The target is a restriction endonuclease from Bacteroidales, or possibly one domain of it.

Target sequence: MKDVCQLTDGEKKIGKGICLDAKYLRGKSSANVLNKGKFVYNGDNIILVDGENSGEVFTVPQDGYMGSTFKQLWLSSVMWKPYILAFILFYKEELRNSKRGAAIPHLNKELFYNLLIGIPPLAEQKRIACQINNLFQLIK

Starting minibinder sequence: EPKMKAKKIGDYLIVTIKSKKSSLRLIYDLKTKKVVPRLYNKNGKKLEKKIEKKFGNDLSDLLEFFKYFV

The predicted pose of the binder on its target:
Amino acid sequence: MKDVCQLTDGEKKIGKGICLDAKYLRGKSSANVLNKGKFVYNGDNIILVDGENSGEVFTVPQDGYMGSTFKQLWLSSVMWKPYILAFILFYKEELRNSKRGAAIPHLNKELFYNLLIGIPPLAEQKRIACQINNLFQLIK
Amino acid sequence: EPKMKAKKIGDYLIVTIKSKKSSLRLIYDLKTKKVVPRLYNKNGKKLEKKIEKKFGNDLSDLLEFFKYFV
Repeated sequence: MKDVCQLTDGEKKIGKGICLDAKYLRGKSSANVLNKGKFVYNGDNIILVDGENSGEVFTVPQDGYMGSTFKQLWLSSVMWKPYILAFILFYKEELRNSKRGAAIPHLNKELFYNLLIGIPPLAEQKRIACQINNLFQLIK
Repeated sequence: EPKMKAKKIGDYLIVTIKSKKSSLRLIYDLKTKKVVPRLYNKNGKKLEKKIEKKFGNDLSDLLEFFKYFV
């Protein structure tokens, strides 16, 4: 996993931009405006690393500053994005390190980087991702 | 959001995919490379196997992939 996917901090930037926090990305709030932070671009992937929904992945819908509970996902060019996102979903419950009732859940970064992922040819990655999606449609 | 789990028991890889309404269990024999899909409703009752033919040949590559997860 470490060789093909990394948790990154986006681009340090100064200037007006929309805050892409989890509430906004779920459509539950209006966006706040920030003057600096860790900037991400439309189409980037970001993952929650803190809170009850740690391990949830979003596709950034517009340029802006990612919220403090996020990390950006860097993906190697050898990876088909839906394939590696399905792999993260498969491990989401294990990656969500929840301590007994007093602790806020967080992403287990050590486990994340130490996960073993197969890297078949790109065409095979696309077929596997398609097959997983087809299975999800059958059990709706 | 569906949930996915895989478990190896002897020479079998068992992949379970769950939703709120149903679950799908794929039983993969690592020796013969044969896949048996089983579909269950939310009460755990096995449903009729109308989809069994659709899964047999197309899933071996996916299940070889899941072998590395266990």

All structures and binding outcomes described here were predicted by computation, and none was measured.

## Candidate 1

A6D + K21R + F55Q + F69I was predicted to bind worse than the starting design. Binder Ala6 had rested against target Phe90, Phe55 against Leu135 and Leu138, and Phe69 against Phe87, Phe90 and Tyr91, while Lys21 only grazed target Lys140. The candidate could not be placed reliably. Putting polar groups at two greasy contacts and removing a ring from a third plausibly hurt, though no one swap could be blamed.

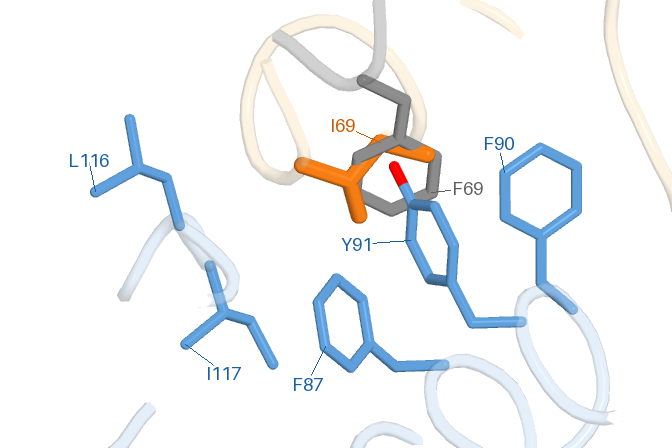
F69I near target Phe87, Phe90 and Tyr91, with the old side chain gray, the new one orange and target residues blue. In every panel, a dashed line is a polar contact in that particular model; a bond that most other predictions lack is treated as absent in the text.

## Candidate 2

S19V left predicted binding about the same. Binder Ser19, in a loop, had touched target Ile139 and hydrogen-bonded to its backbone. Valine gave up that bond but lay against Phe136, Ile139 and Lys140, apparently an even trade. The starting design remained the working design.

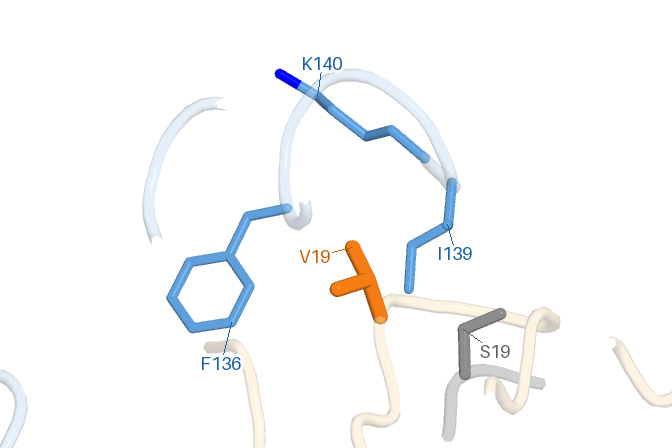
S19V beside target Phe136, Ile139 and Lys140.

## Candidate 3

S22F + L39F + L62A + Y68D was predicted to bind far worse, and its placement was uncertain. Binder Ser22 had hydrogen-bonded to the backbone of target Ile139, and Leu62, in the second helix, had covered Gln131 and Ile132. Phenylalanine lacks serine's hydroxyl and alanine has little reach, so either loss could have mattered. Binder Leu39 and Tyr68 had made little lasting contact.

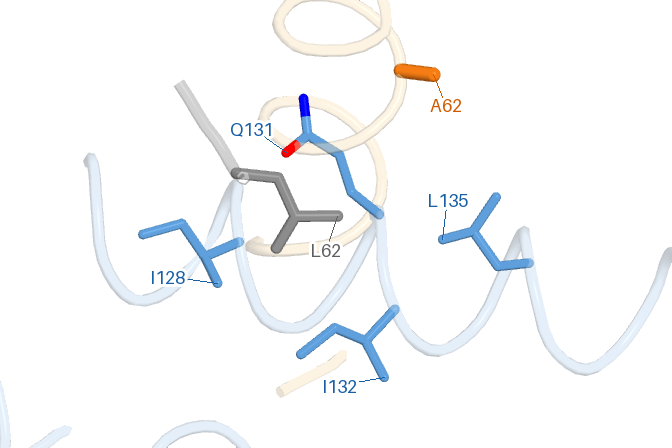
L62A laid onto the earlier pose, near target Gln131 and Ile132.

## Candidate 4

The prediction for P2Y + S19I + K21Q was worse binding. Binder Pro2 had leaned on target Phe136, with Ser19 at Ile139 and Lys21 just reaching Lys140. Larger side chains at 2 and 19 may have crowded the end of the target chain, but no dependable arrangement emerged to show it.

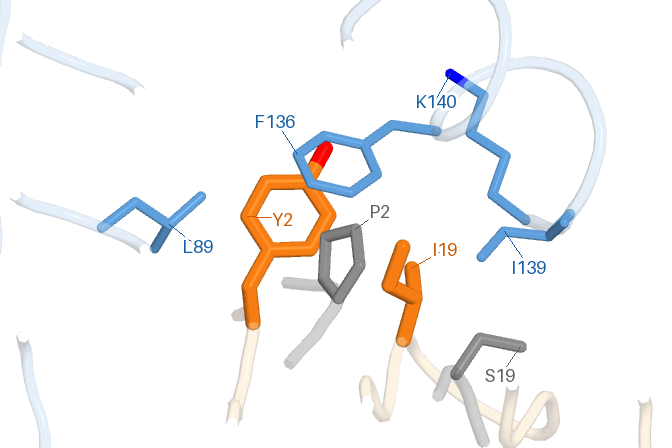
S19I and P2Y near target Phe136, Ile139 and Lys140.

## Candidate 5

S19D + L24F + D58H was also predicted to bind worse, with no trustworthy geometry. Binder Asp58 had made a backbone hydrogen bond to target Gln131, and Leu24, on the third strand, had brushed Leu135 and Ile139. A charge at 19, beside hydrophobic Ile139, or extra bulk at 24 might have been responsible.

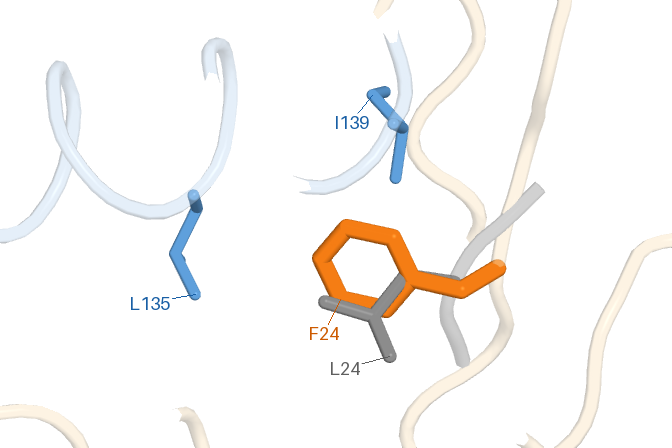
L24F laid onto the earlier pose, beside target Leu135 and Ile139.

## Candidate 6

With M4D + S19Y + F55L + D61E, predicted binding was worse and the binder's position unresolved. Binder Met4, on the first strand, had nestled among target Phe90, Ile132 and Phe136, where an aspartate would be costly to strip of water. The swaps also enlarged binder Ser19 at Ile139 and shrank Phe55 at Leu135 and Leu138. Binder Asp61 had held no lasting contact.

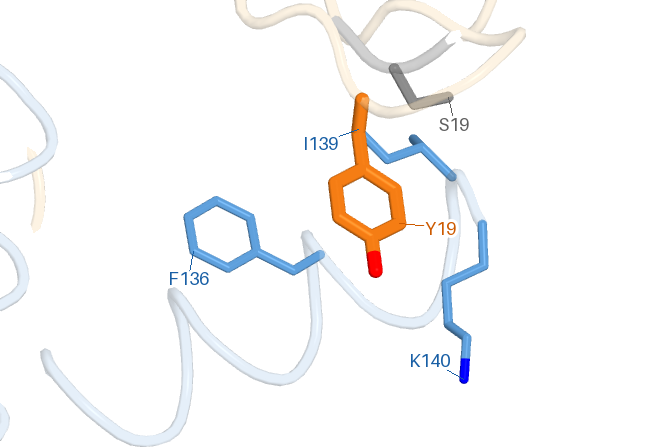
S19Y laid onto the earlier pose, near target Phe136, Ile139 and Lys140.

## Candidate 7

K18P + L26F + F65V + F69H was predicted to bind far worse and could not be positioned with confidence. Two rings on the binder's second helix were replaced: Phe65, which had met target Tyr83 and Ile128, and Phe69, whose aromatic neighbours probably suited polar histidine less well. Binder Lys18 and Leu26 had scarcely reached the target, although proline at 18 could have disrupted its strand.

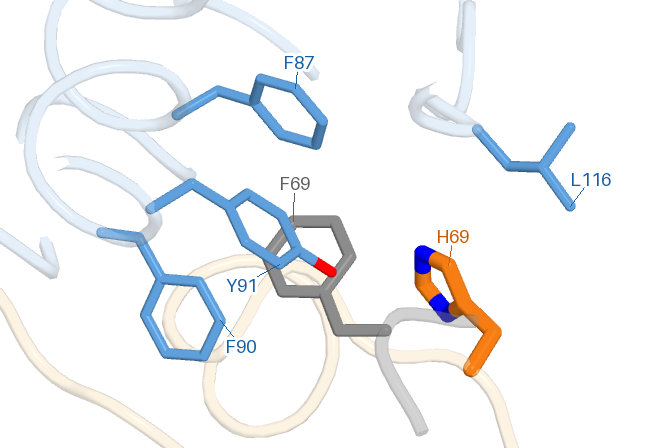
F69H laid onto the earlier pose, among target Phe87, Phe90 and Tyr91.

## Candidate 8

K3S + K5R + K21R was predicted to bind better and became the working design. Binder Lys5 had only skimmed target Phe90, whereas Arg5 formed a salt bridge with Glu93. Binder Ser3 and Arg21 made light contacts, as their predecessors had. The binder also moved, bringing its Leu62 onto target Leu135 and its Phe65 onto Phe90, while both lost other contacts. The salt bridge may have helped, but its effect was not isolated.

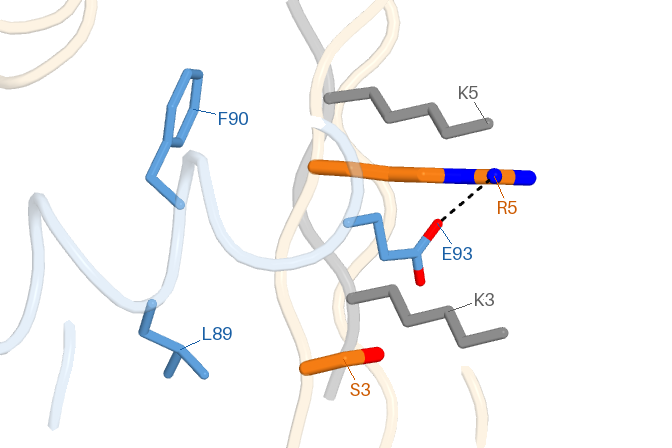
K5R and K3S near target Leu89, Phe90 and Glu93.

## Candidate 9

E1Y + K54A + Y68H made little difference to predicted binding and was set aside. In the working design, binder Tyr68 now lay along target Gly118, Pro120, Glu124 and Ile128; histidine instead hydrogen-bonded to the Leu116 backbone. Binder Tyr1 lost glutamate's salt bridge to target Lys92 but removed a like charge near Glu56, and binder Ala54 settled against Leu138. Gains and losses may have cancelled.

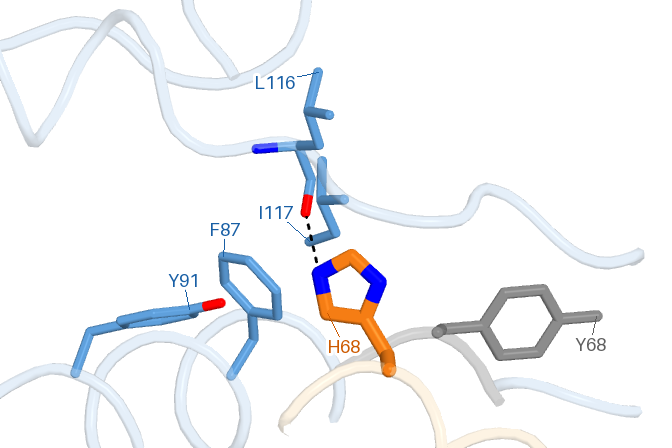
Y68H near target Leu116 and Ile117, with the old binder laid onto the new pose.

## Candidate 10

M4V alone was predicted to bind far better, and it was carried forward. Binder Met4 had touched target Phe90 and Ile132; valine met Phe90, Leu135 and Phe136. The binder settled differently, its Pro2 gaining target Ile139 and Lys140 and its Phe55 gaining Gln131. Valine is compact, hydrophobic and well suited to strands, which probably allowed a snugger fit. The salt bridges from binder Glu1 and Arg5 disappeared, so this arrangement evidently did not need them.

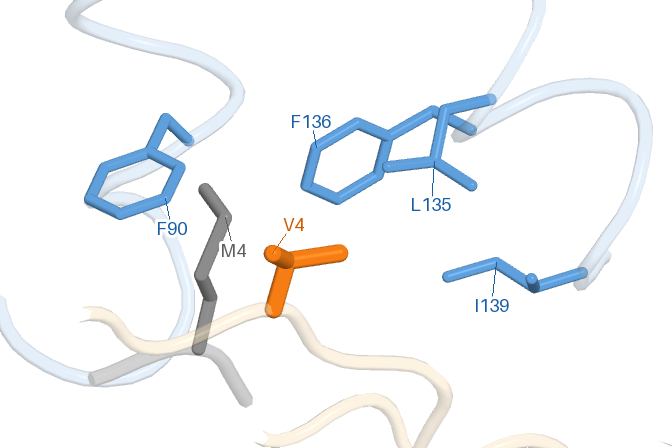
M4V beside target Phe90, Leu135 and Phe136, with the old binder laid onto the new pose.

## Candidate 11

F69I, this time by itself, was predicted to bind far worse. Binder Phe69 had come to sit among target Tyr83, Ala86, Phe87, Phe90, Ile128 and Ile132. Isoleucine kept the backbone hydrogen bond to Tyr91 but lost Ala86 and Ile128, and neighbouring binder Phe66 and Tyr68 also shed contacts. Being hydrophobic was apparently not enough: the pocket seemed to need a flat ring's reach.

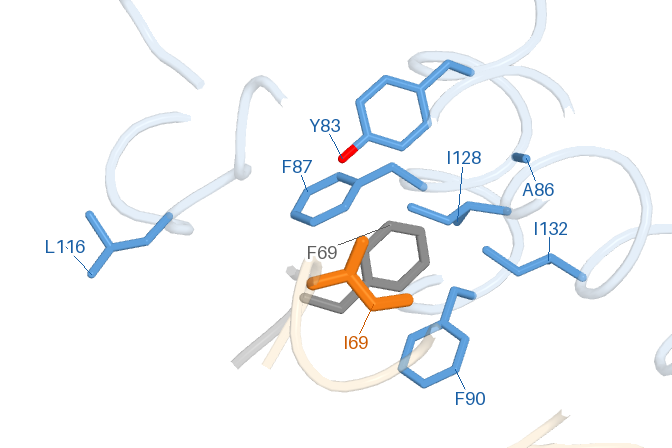
F69I among target Tyr83, Ala86, Phe87, Phe90, Ile128 and Ile132.

## Candidate 12

Predicted binding was essentially unchanged by S19A, which was not kept. Binder Ser19 no longer hydrogen-bonded to target Ile139 in the working design and simply rested against it. Alanine did the same, suggesting that the hydroxyl was dispensable.

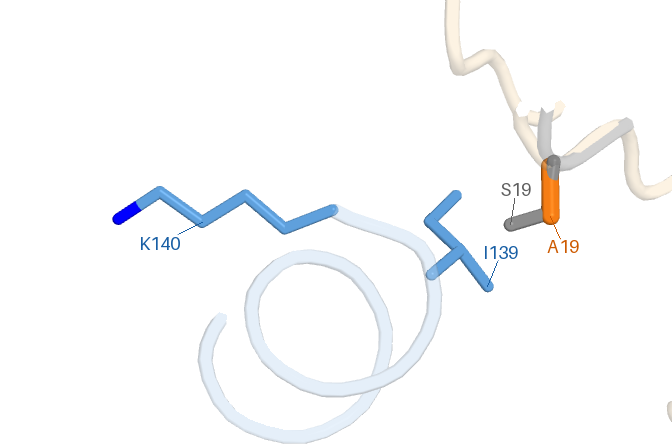
S19A beside target Ile139 and Lys140.

## Candidate 13

S19A + N43K + E64S + F65Y was predicted to bind better and became the working design. Binder Tyr65 kept phenylalanine's contacts with target Arg127 and Ile128 and added Gln131; a ring with a polar tip plausibly suited that partly polar surface. Binder Ala19 only brushed Ile139 and had been neutral alone. Positions 43 and 64 stayed clear of the target but made the binder more positive, so tyrosine could not take sole credit.

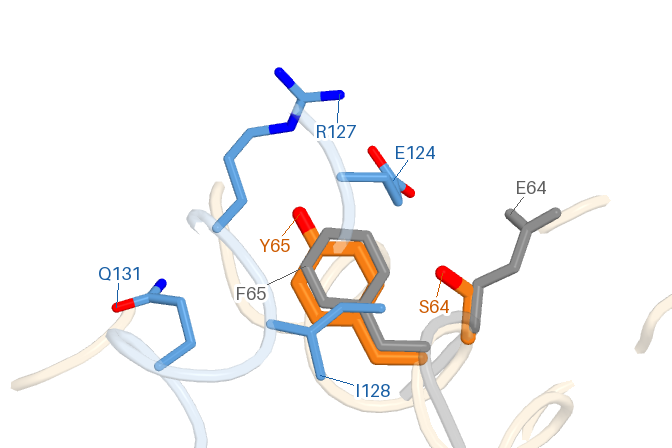
F65Y and E64S near target Glu124, Arg127, Ile128 and Gln131.

## Candidate 14

For S3H + Y65L + F69L, the prediction was worse binding. Binder His3 pressed against target Glu93, which serine had just grazed, and Leu65 retained tyrosine's partners. Binder Leu69, however, no longer reached target Tyr83 or Ala86. That echoed the isoleucine result and made an underfilled pocket a likely contributor.

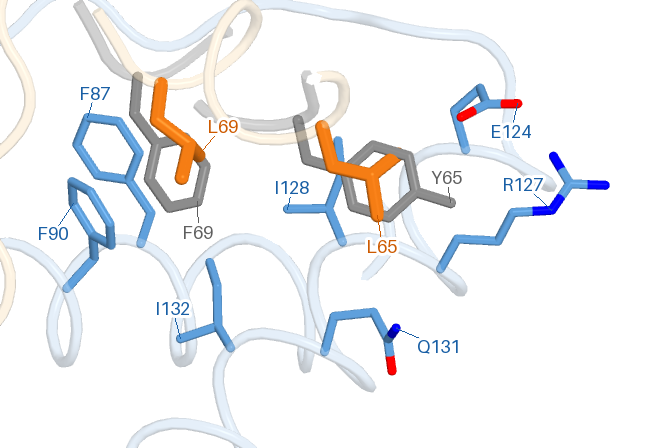
F69L and Y65L near target Phe87, Phe90, Arg127, Ile128 and Ile132.

## Candidate 15

F69Y was predicted to bind worse. Binder Tyr69 kept all of phenylalanine's partners, added target Ile117, and hydrogen-bonded to the backbones of Tyr83 and Phe87. The contacts alone therefore did not explain the decline. Burying a hydroxyl in a tight, nonpolar pocket may have cost more than the new bonds returned.

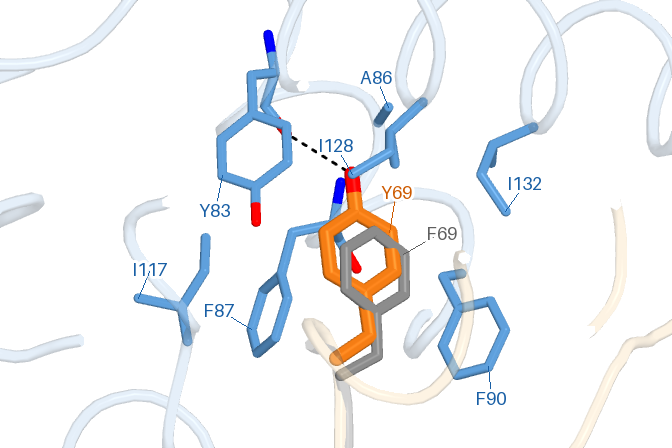
F69Y among target Tyr83, Phe87, Phe90 and Ile117.

## Candidate 16

V4Q + K50L + Y65R was predicted to bind far worse. Binder Gln4 lost valine's hold on target Phe90, Leu135 and Phe136. Binder Leu50 still touched Leu138 but lacked lysine's hydrogen bond to its backbone. Binder Arg65 only skimmed Ile128 and left Gln131 and Arg127, whose like charge may have repelled it. The binder shifted, and any of these losses could have contributed.

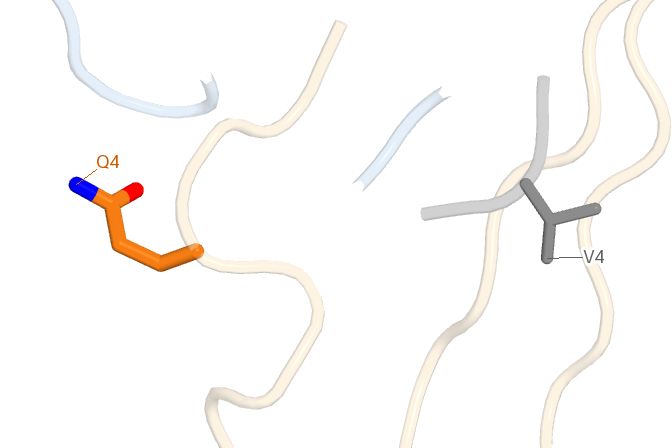
V4Q with the old binder laid onto the new pose, where no target residue is close enough to be drawn.

## Candidate 17

L62I was predicted to bind about as well as the working design and was not adopted. Both side chains at this binder helix position lay against target Gln131, so the site appeared to tolerate different branching at the same size.

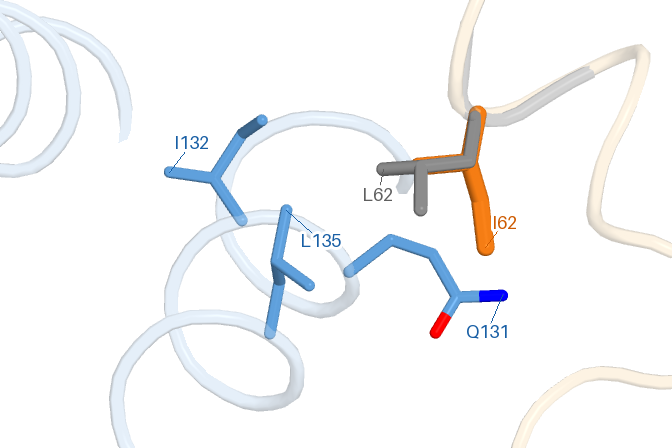
L62I beside target Gln131, Ile132 and Leu135.

## Candidate 18

R5N + K18F + I51L + K54D gave far worse predicted binding. Binder Lys54, in the first helix, had stretched across target Asn134 and Leu138, whereas short, negative aspartate lost touch with both. Binder positions 5 and 18 lost their faint contacts, although Leu51 met Leu138 more fully than isoleucine had. The binder took up a different orientation, making the cause hard to localize.

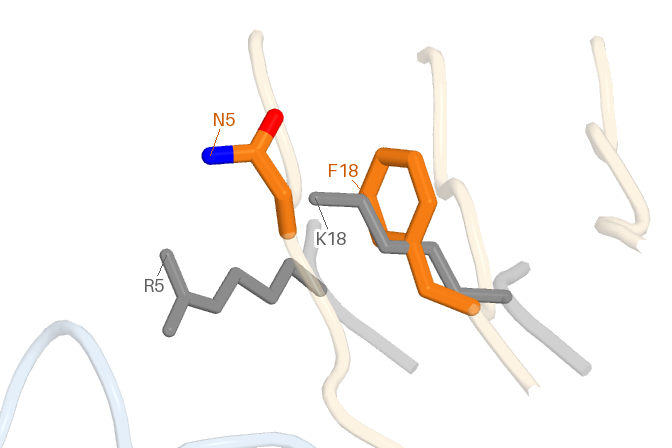
R5N and K18F with the old binder laid onto the new pose, where no target residue is close enough to be drawn.

## Candidate 19

F66V + Y68R + F69Y was predicted to bind far worse, with no reliable placement. Binder Phe66 had covered target Phe90 and Ile132, while Tyr68 had lain on Gly118, Pro120 and Ile128 and made a backbone-to-backbone hydrogen bond with Gly118. Removing both rings probably compounded the penalty already seen for F69Y alone.

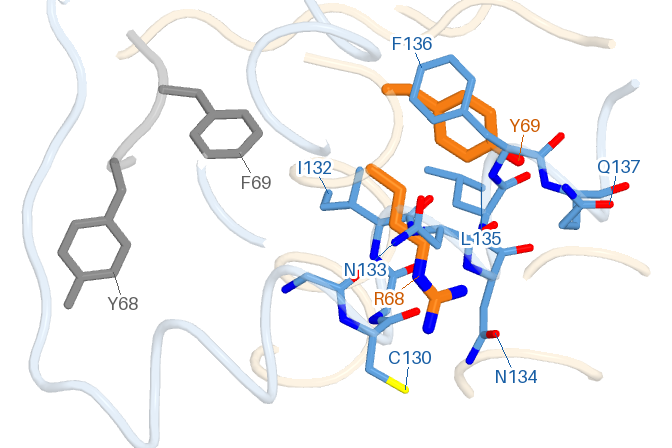
F69Y and Y68R laid onto the earlier pose, with target residues Ala129 through Gln137.

## The final design and the target's preferences

Candidate 13 was the best overall, carrying K3S + M4V + K5R + S19A + K21R + N43K + E64S + F65Y. Its interface was modelled with confidence, and it was predicted to bind far better than the starting design.

Final sequence: EPSVRAKKIGDYLIVTIKAKRSSLRLIYDLKTKKVVPRLYNKKGKKLEKKIEKKFGNDLSDLLSYFKYFV

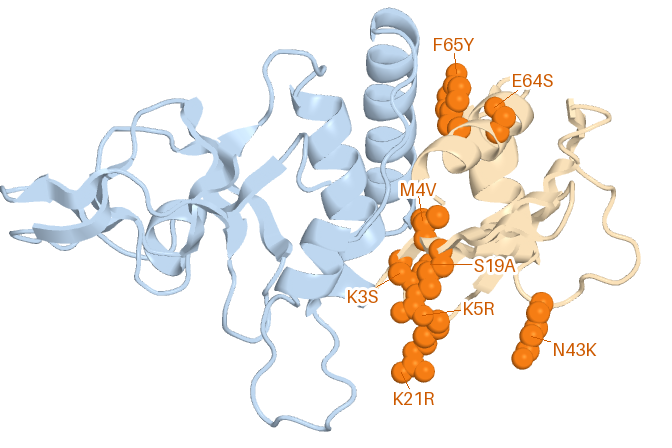
The final complex, with the target pale blue, the binder pale orange and side chains that differ from the start as orange spheres.

The predictions favored close hydrophobic packing against the target's helices. Binder positions 69 and 4 had the clearest evidence. At 69, phenylalanine suited the pocket lined by target Tyr83, Ala86, Phe87, Phe90, Ile128 and Ile132. At 4, compact valine suited Phe90, Leu135 and Phe136 far better than methionine did.

The supporting positions were less directly tested. The favored design placed binder Tyr65 against target Arg127, Ile128 and Gln131, and further rings at 55, 66 and 68 against Leu135, Phe90 and Pro120, respectively. Binder Lys50 and Lys54 reached target Leu138, and Ile17 covered Leu135 and Ile139. Position 62 accepted leucine or isoleucine, and position 19 tolerated serine, alanine or valine.

The predictions argued against replacing binder Phe69, even with tyrosine. Within combined swaps, they also disfavored polar side chains at 4 and loss of the ring at 65. Throughout, a well-fitted nonpolar side chain appeared to matter more than an extra hydrogen bond or salt bridge.